Scientist: The surface this nanobody covers is a mostly helical patch of the Cro transcriptional regulator, with some loop residues alongside.

The target sequence is: MSSFKTIISHCGVIHIAKAAKISPRAVYKWLARDCLPRTEFTGETNYSEIISDLSGGTYSPDEVRAAGRYQPNQAA

The starting nanobody is: QVQLQESGGGLVQAGGSLRLSCTTSGLTSYIAMLSWFRQAPGEEREFVGAIEWSDGGTDYADSVKGRFTISRDNAKNTFYLQMNSLKTEDTAVYYCAAVVEIVGRGHHIDVYWGQGTQVTVSS

Predicted complex (target, then binder):
Amino acid sequence: MSSFKTIISHCGVIHIAKAAKISPRAVYKWLARDCLPRTEFTGETNYSEIISDLSGGTYSPDEVRAAGRYQPNQAA
Amino acid sequence: QVQLQESGGGLVQAGGSLRLSCTTSGLTSYIAMLSWFRQAPGEEREFVGAIEWSDGGTDYADSVKGRFTISRDNAKNTFYLQMNSLKTEDTAVYYCAAVVEIVGRGHHIDVYWGQGTQVTVSS
């Protein structure tokens, strides 16, 4: 339902970076790609849970993951 | 809003160099990060590199690291992609994209894209 950038905006880039122990540049890179990194979908990272917690449960981890799933561009 | 326009594309021989420009206008003071992407025919769009506004920190895809450099000229509201030691696999349309972040009242994030510039590397 909510877009990836809306979810990230709700929590704040700096807060996500601090909680996930990554640089703000990594979060900006997610935003430019409109997706979470592959490691989130292999189970190597738990960014979706961290973002969900920062939202106070406004978005479930599954909602965050769904919004941050890679969407391939389609030709016009 | 932010507008982006790429330029500097063209035909170049393998081993050559080319510099792309991304000229920005509009609410450019809110650009948090400027990225370069590329897309070859029939392939998905690929991240090339990025420069963060706040500290000038850069990040590059492994395929271009050591060969490509991103820089900016604040006076001209322009970002550059310097491409050295070009290979035929670098052939693609190159796009710049800006992550714009307005912080404070009504925190808001948007991403804006240019229309692209063609780079063709011949052997």

Colleague: Every structure and every shift in binding here comes from computation, not experiment. Numbering runs sequentially along each chain, not by an antibody scheme. The nanobody meets the patch with all three CDR loops and part of its framework.

Scientist: Each trial builds on the best design so far, the incumbent. What does p.Gly57Ser do in the binder's CDR2?

Colleague: It ranks far worse. Gly57 only grazes target Arg25, and with serine no reliable binding arrangement emerges. The loop may need glycine's flexibility or small size.

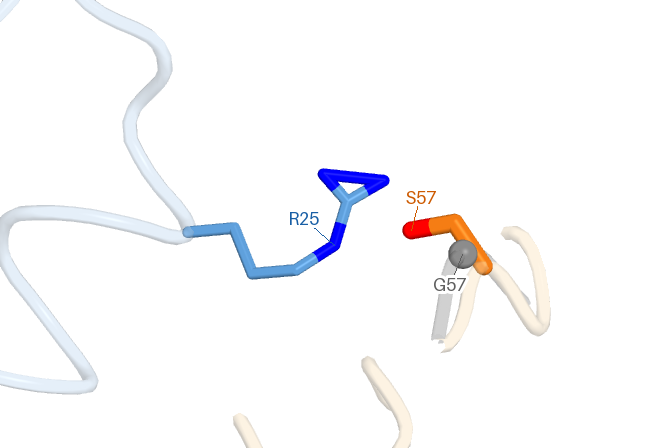
The p.Gly57Ser swap, overlaid on the earlier pose near Arg25, with old side chains gray, new ones orange and target residues blue. These views use one predicted model apiece and draw its polar contacts as dashes; the discussion ignores those that don't recur across predictions.

Scientist: And p.Glu52Ile with p.Asp59Met, in the same loop?

Colleague: The pair underperforms badly in silico. Binder Glu52 forms a salt bridge with target Arg25 and touches Tyr28, while binder Asp59 pairs with target Lys29. The variant cannot be placed with confidence. Hydrophobic replacements probably leave those positive charges unpartnered, though neither swap is isolated.

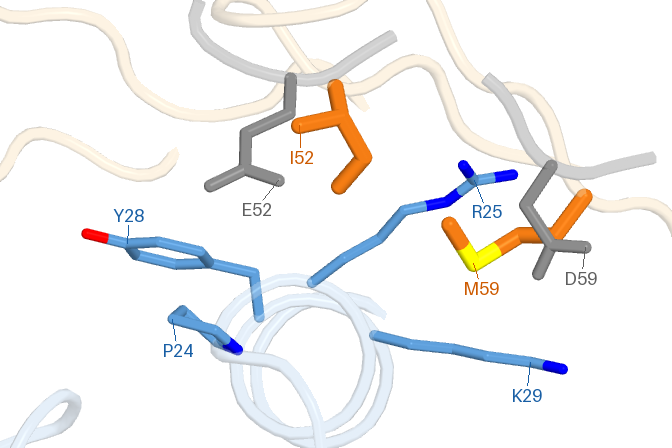
The p.Glu52Ile and p.Asp59Met swaps beside target Arg25, Tyr28 and Lys29.

Scientist: What about p.Ser35Val in CDR1 with p.Ile109Val in CDR3?

Colleague: This variant ranks better and becomes the incumbent. Val35 rests against target Ala32, which serine hardly reaches. Val109 keeps isoleucine's backbone hydrogen bond to target Ser9 and its packing against Ser9 and Leu31, and adds Lys5. Binder Glu101, His107 and Asp110 gain packing against target Val13, Gly12 and Lys5, respectively. The fit seems snugger, but the credit cannot be divided.

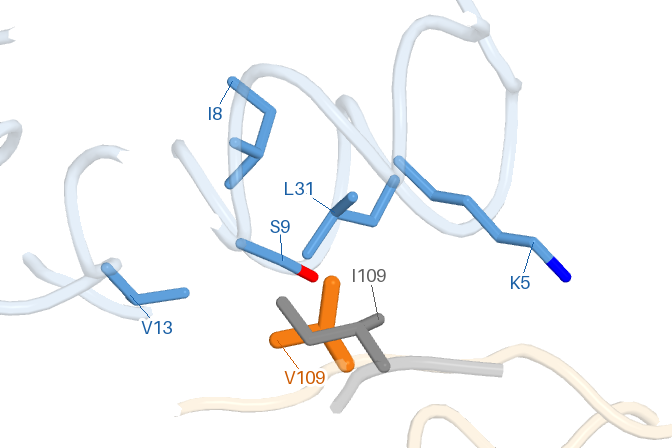
The p.Ile109Val swap among target Lys5, Ser9, Val13 and Leu31.

Scientist: How does p.Met33Leu fare in CDR1?

Colleague: It outperforms the incumbent in silico and is carried forward. Methionine contacts only target Tyr28, whereas leucine also reaches Arg25 and Lys29. Target Arg25 gains a hydrogen bond from the backbone of binder Gly57 and a salt bridge with binder Asp59. Branched leucine may nestle against the greasy stems of the basic residues, helping CDR2 settle.

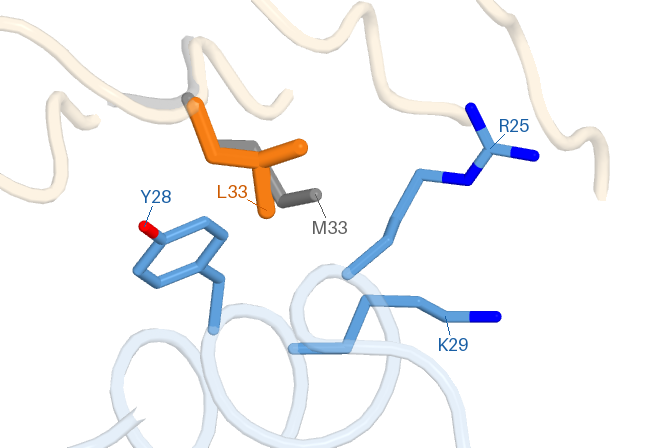
The p.Met33Leu swap beside target Arg25, Tyr28 and Lys29.

Scientist: With Leu33, Val35 and Val109 in place, what comes of p.Glu52Tyr?

Colleague: A much worse ranking. Tyrosine still lies against target Arg25 but cannot form glutamate's salt bridge. Binder Leu33 loses target Arg25 and Lys29, and binder Gly57 loses its hydrogen bond. Packing apparently cannot replace the charge.

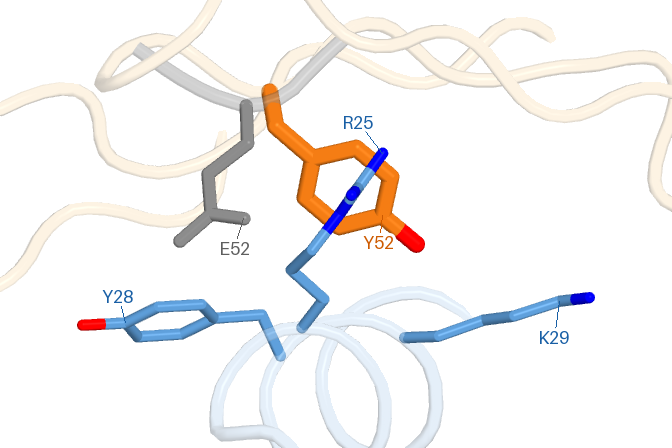
The p.Glu52Tyr swap near target Arg25, Tyr28 and Lys29.

Scientist: And p.Asp59Tyr?

Colleague: That ranks far below the incumbent. Binder Asp59 now pairs with both target Arg25 and Lys29, and with tyrosine the docking becomes uncertain. A bulky neutral ring probably suits this positive spot poorly.

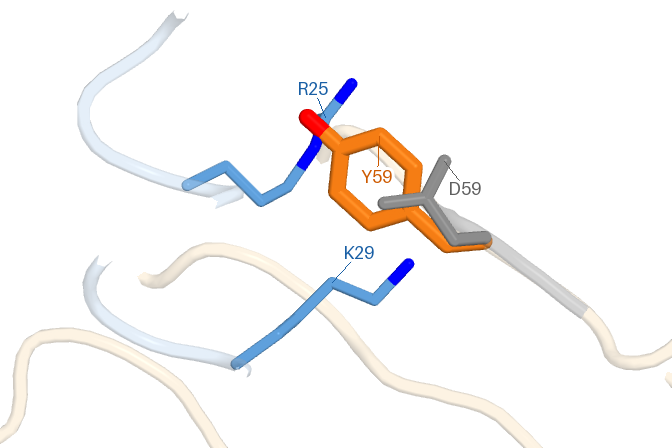
The p.Asp59Tyr swap, overlaid on the earlier pose by target Arg25 and Lys29.

Scientist: Suppose p.Gly57Ser is combined with p.Val109Ile?

Colleague: Together they underperform heavily in silico. Ser57 hydrogen-bonds to target Arg25, as glycine's backbone does. Ile109 touches target Ser9 and Leu31 but lacks valine's backbone bond to Ser9. Binder Asp59 loses its bridge to Arg25, while binder Val99 and Val111 slip off target Tyr28 and Leu31. Serine is a suspect from its earlier showing, but either swap could contribute.

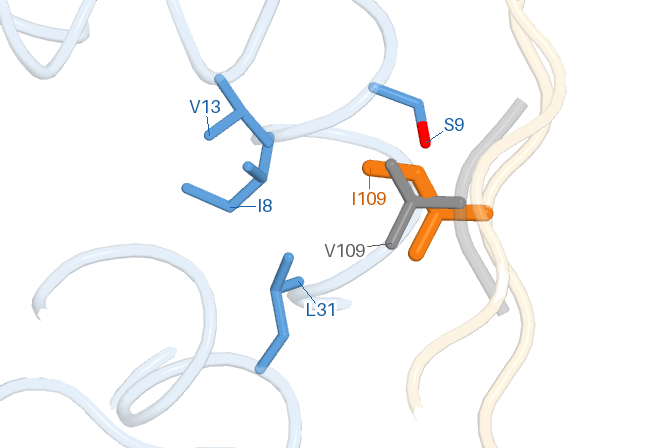
The p.Val109Ile swap among target Ser9, Val13 and Leu31.

Scientist: What happens with p.Ala32Leu in CDR1 and p.Asp110Lys in CDR3?

Colleague: The design ranks far worse. In the incumbent, binder Ala32 sits against target Tyr28, and binder Asp110 forms a salt bridge with target Lys5. The variant finds no convincing placement. Leucine may crowd the ring, and lysine may repel Lys5.

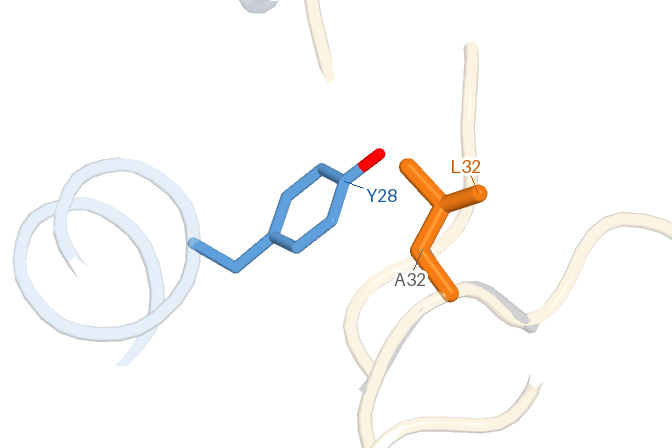
The p.Ala32Leu swap, overlaid on the earlier pose at target Tyr28.

Scientist: And p.Ala32Leu paired instead with p.Val103Ile in CDR3?

Colleague: Again it underperforms by a wide margin in silico, and its position on the target is unresolved. Binder Val103 has no lasting target contact, so crowding of target Tyr28 by leucine is the likelier cause, though unproven.

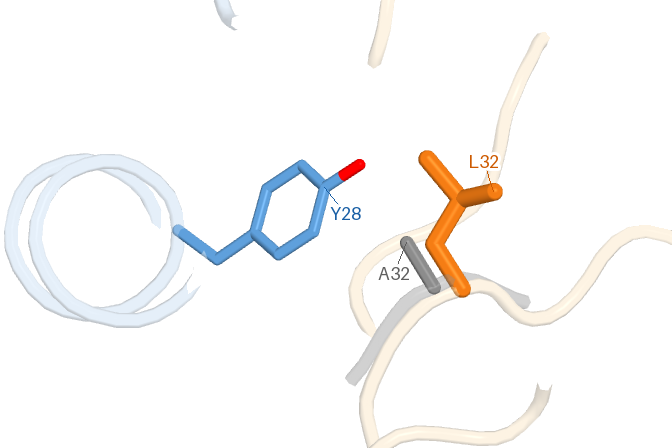
The p.Ala32Leu swap next to target Tyr28.

Scientist: How about p.Gly57Ser with p.Asp59Thr?

Colleague: They rank much worse, and no dependable complex appears. Both binder positions engage target Arg25 in the incumbent. Threonine is polar but uncharged, so it cannot reproduce the salt bridges to Arg25 and Lys29, and serine may strain the loop.

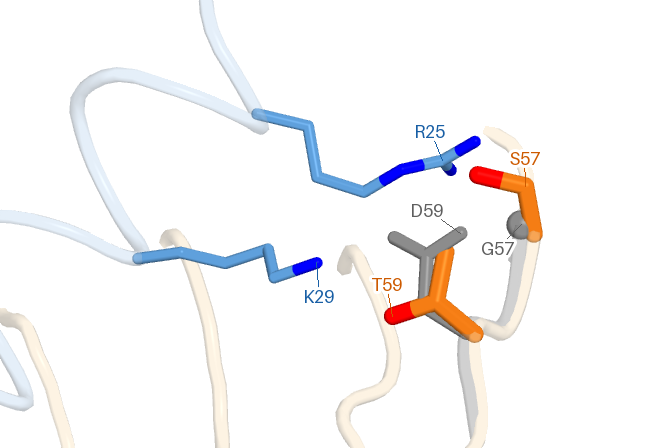
The p.Asp59Thr and p.Gly57Ser swaps, overlaid on the earlier pose near target Arg25 and Lys29.

Scientist: What do p.Glu52Leu and p.Val109Trp give?

Colleague: A far worse rank, with no trustworthy pose. Leucine removes the charge facing target Arg25, while tryptophan puts a large ring where valine fits by target Ser9 and Leu31. Either could be responsible.

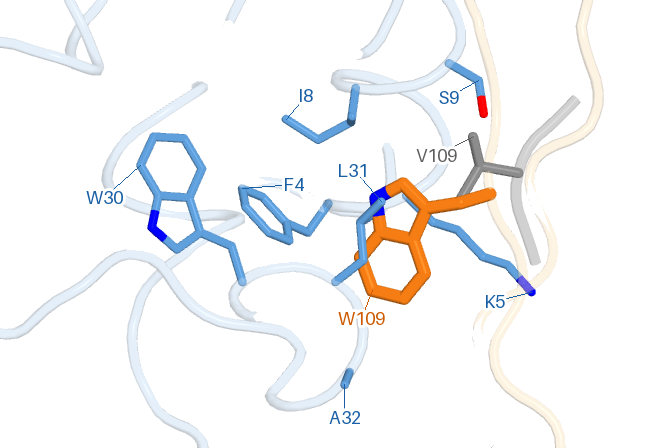
The p.Val109Trp swap, overlaid on the earlier pose among target Lys5, Ile8, Ser9 and Leu31.

Scientist: What does p.Asp110Leu do alone?

Colleague: It underperforms sharply in silico. Aspartate both touches target Lys5 and pairs with its charge, whereas leucine holds no stable contact. Binder Gly57, Val99 and Val111 also lose their links to target Arg25, Tyr28 and Leu31, suggesting that the salt bridge steadies the wider interface.

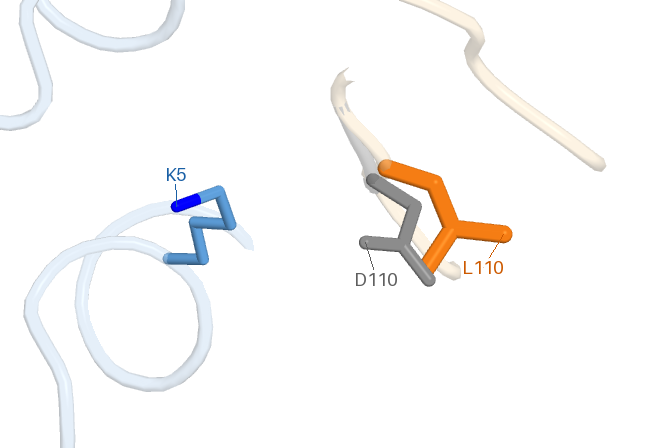
The p.Asp110Leu swap near target Lys5.

Scientist: And p.Val35Tyr with p.Asp59Gln?

Colleague: That combination ranks far worse and has no well-defined binding mode. Tyrosine may be too large for valine's place against target Ala32, and glutamine offers target Arg25 and Lys29 no negative charge. Their effects cannot be separated.

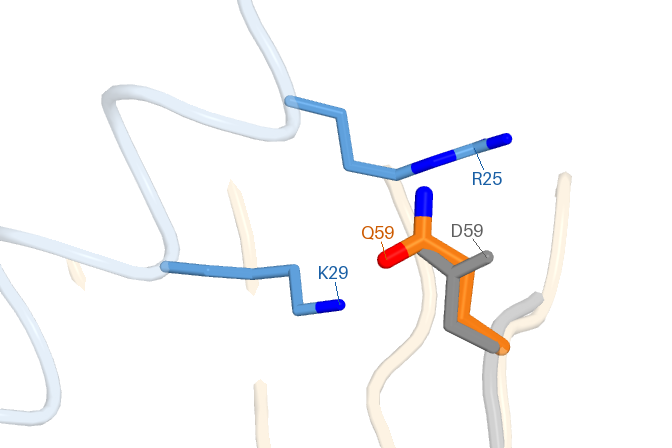
The p.Asp59Gln swap, overlaid on the earlier pose by target Arg25 and Lys29.

Scientist: What about p.Val35Leu by itself?

Colleague: The incumbent greatly outperforms it in silico. Leucine still touches target Ala32, but binder Gly57 and Asp59 lose their hydrogen bond and salt bridge to target Arg25. The longer side chain may nudge the partners out of alignment.

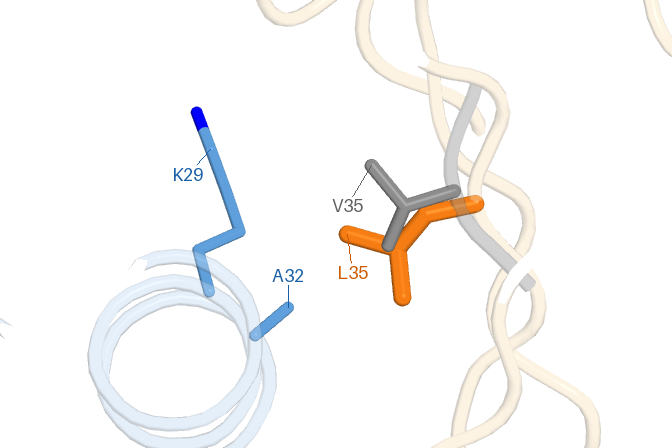
The p.Val35Leu swap beside target Lys29 and Ala32.

Scientist: How does p.Val109Phe compare?

Colleague: It ranks much worse. Phenylalanine keeps the backbone bond to target Ser9 and the Leu31 contact, and even adds Val13 and Tyr28. However, binder Val99 loses Tyr28, and binder Gly57 and Asp59 lose their polar links to target Arg25. The ring seems to gain its contacts at the expense of the overall fit.

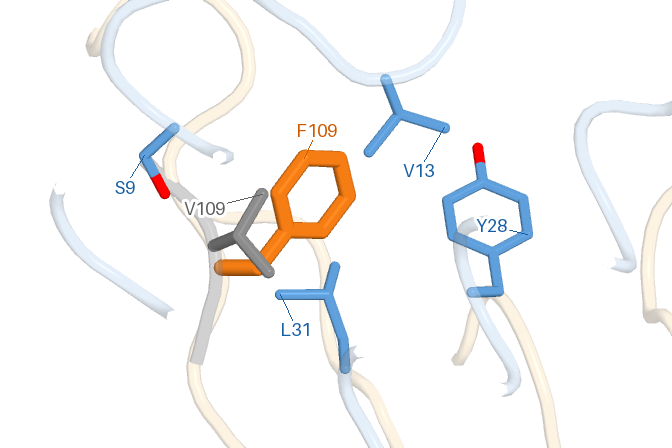
The p.Val109Phe swap among target Ser9, Val13, Tyr28 and Leu31.

Scientist: And p.Gly57Tyr?

Colleague: It underperforms severely in silico. Glycine's backbone bonds to target Arg25, while the tyrosine variant cannot be docked with any certainty. As with serine, this loop position appears to tolerate a side chain poorly.

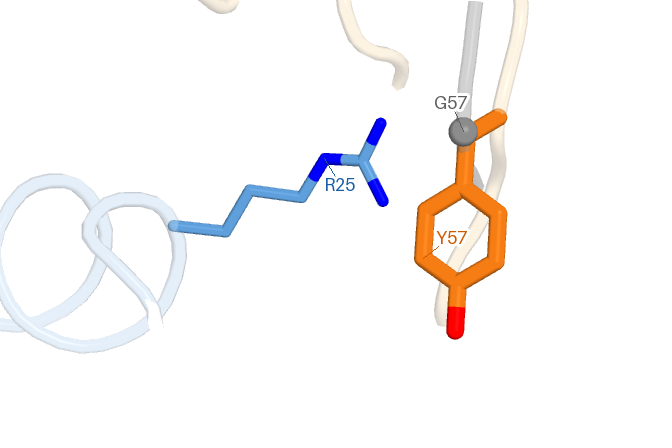
The p.Gly57Tyr swap near target Arg25.

Scientist: What follows from p.Ala32Gly in the binder?

Colleague: A far worse ranking. Without alanine's methyl group, the residue only brushes target Tyr28. Binder Gly57 and Asp59 lose their polar links to target Arg25, and binder His107 leaves target Gly12. That methyl probably fills a small gap, and glycine may also loosen CDR1.

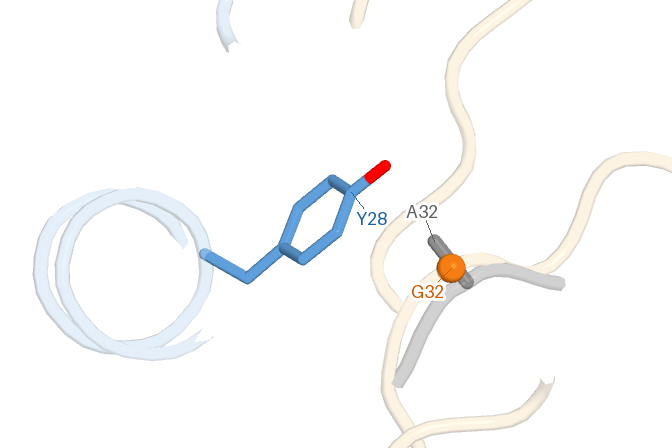
The p.Ala32Gly swap next to target Tyr28.

Scientist: And p.Glu101Arg in CDR3?

Colleague: It ranks far behind the incumbent. Binder Glu101 lies against target Val13 and Tyr28 and hydrogen-bonds to the latter. With arginine, no credible pose remains. It is longer, cannot accept that hydrogen bond through its side chain, and brings positive charge to a basic surface, any of which could matter.

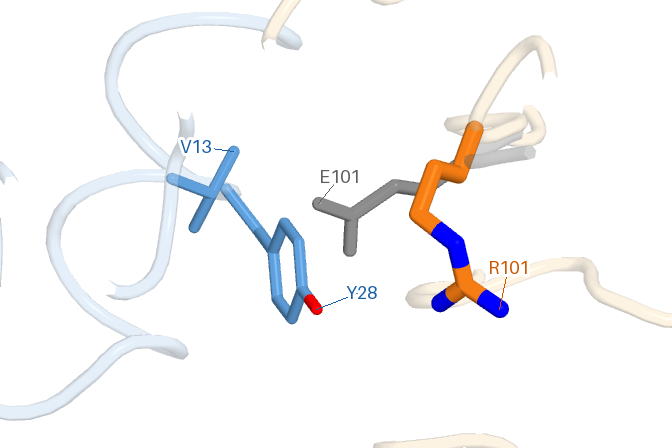
The p.Glu101Arg swap, overlaid on the earlier pose by target Val13 and Tyr28.

Scientist: Which design is best overall?

Colleague: The one carrying p.Met33Leu, p.Ser35Val and p.Ile109Val. It ranks far better than the start, although its predicted interface is only moderately confident.

Its sequence is: QVQLQESGGGLVQAGGSLRLSCTTSGLTSYIALLVWFRQAPGEEREFVGAIEWSDGGTDYADSVKGRFTISRDNAKNTFYLQMNSLKTEDTAVYYCAAVVEIVGRGHHVDVYWGQGTQVTVSS

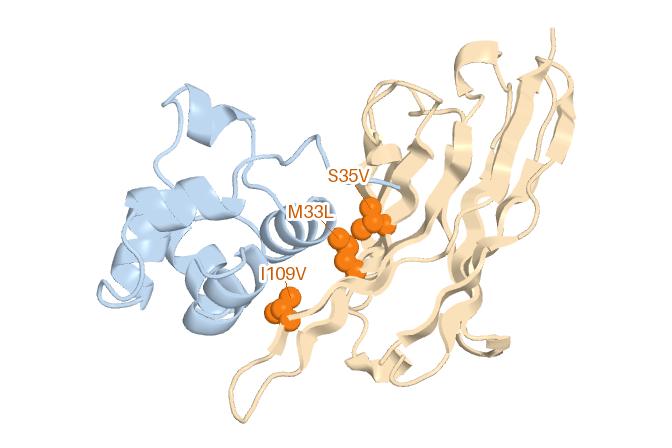
The whole final complex, with the target pale blue, the binder pale orange and side chains that differ from the start as orange spheres.

Scientist: So what does this target want from a binder?

Colleague: The predictions favor acidic side chains facing its basic ones: binder Glu52 and Asp59 at target Arg25 and Lys29, and binder Asp110 at target Lys5. They also favor Glu101 bonding to target Tyr28, and glycine at binder position 57. Between these polar anchors, closely sized hydrophobic residues do best: binder Ala32 and Leu33 around target Tyr28, Val35 against target Ala32, and Val109 by target Ser9 and Leu31. Binder Asp55, Val99 and the framework's Phe37, Glu44 and Phe47 also make contact, but no trial tests them.

The predictions argue against neutralizing or reversing the tested acids, adding a side chain at binder position 57, trimming binder Ala32, or enlarging Val35 or Val109. Extra local contacts seem to be worth little if the network around target Arg25 comes apart.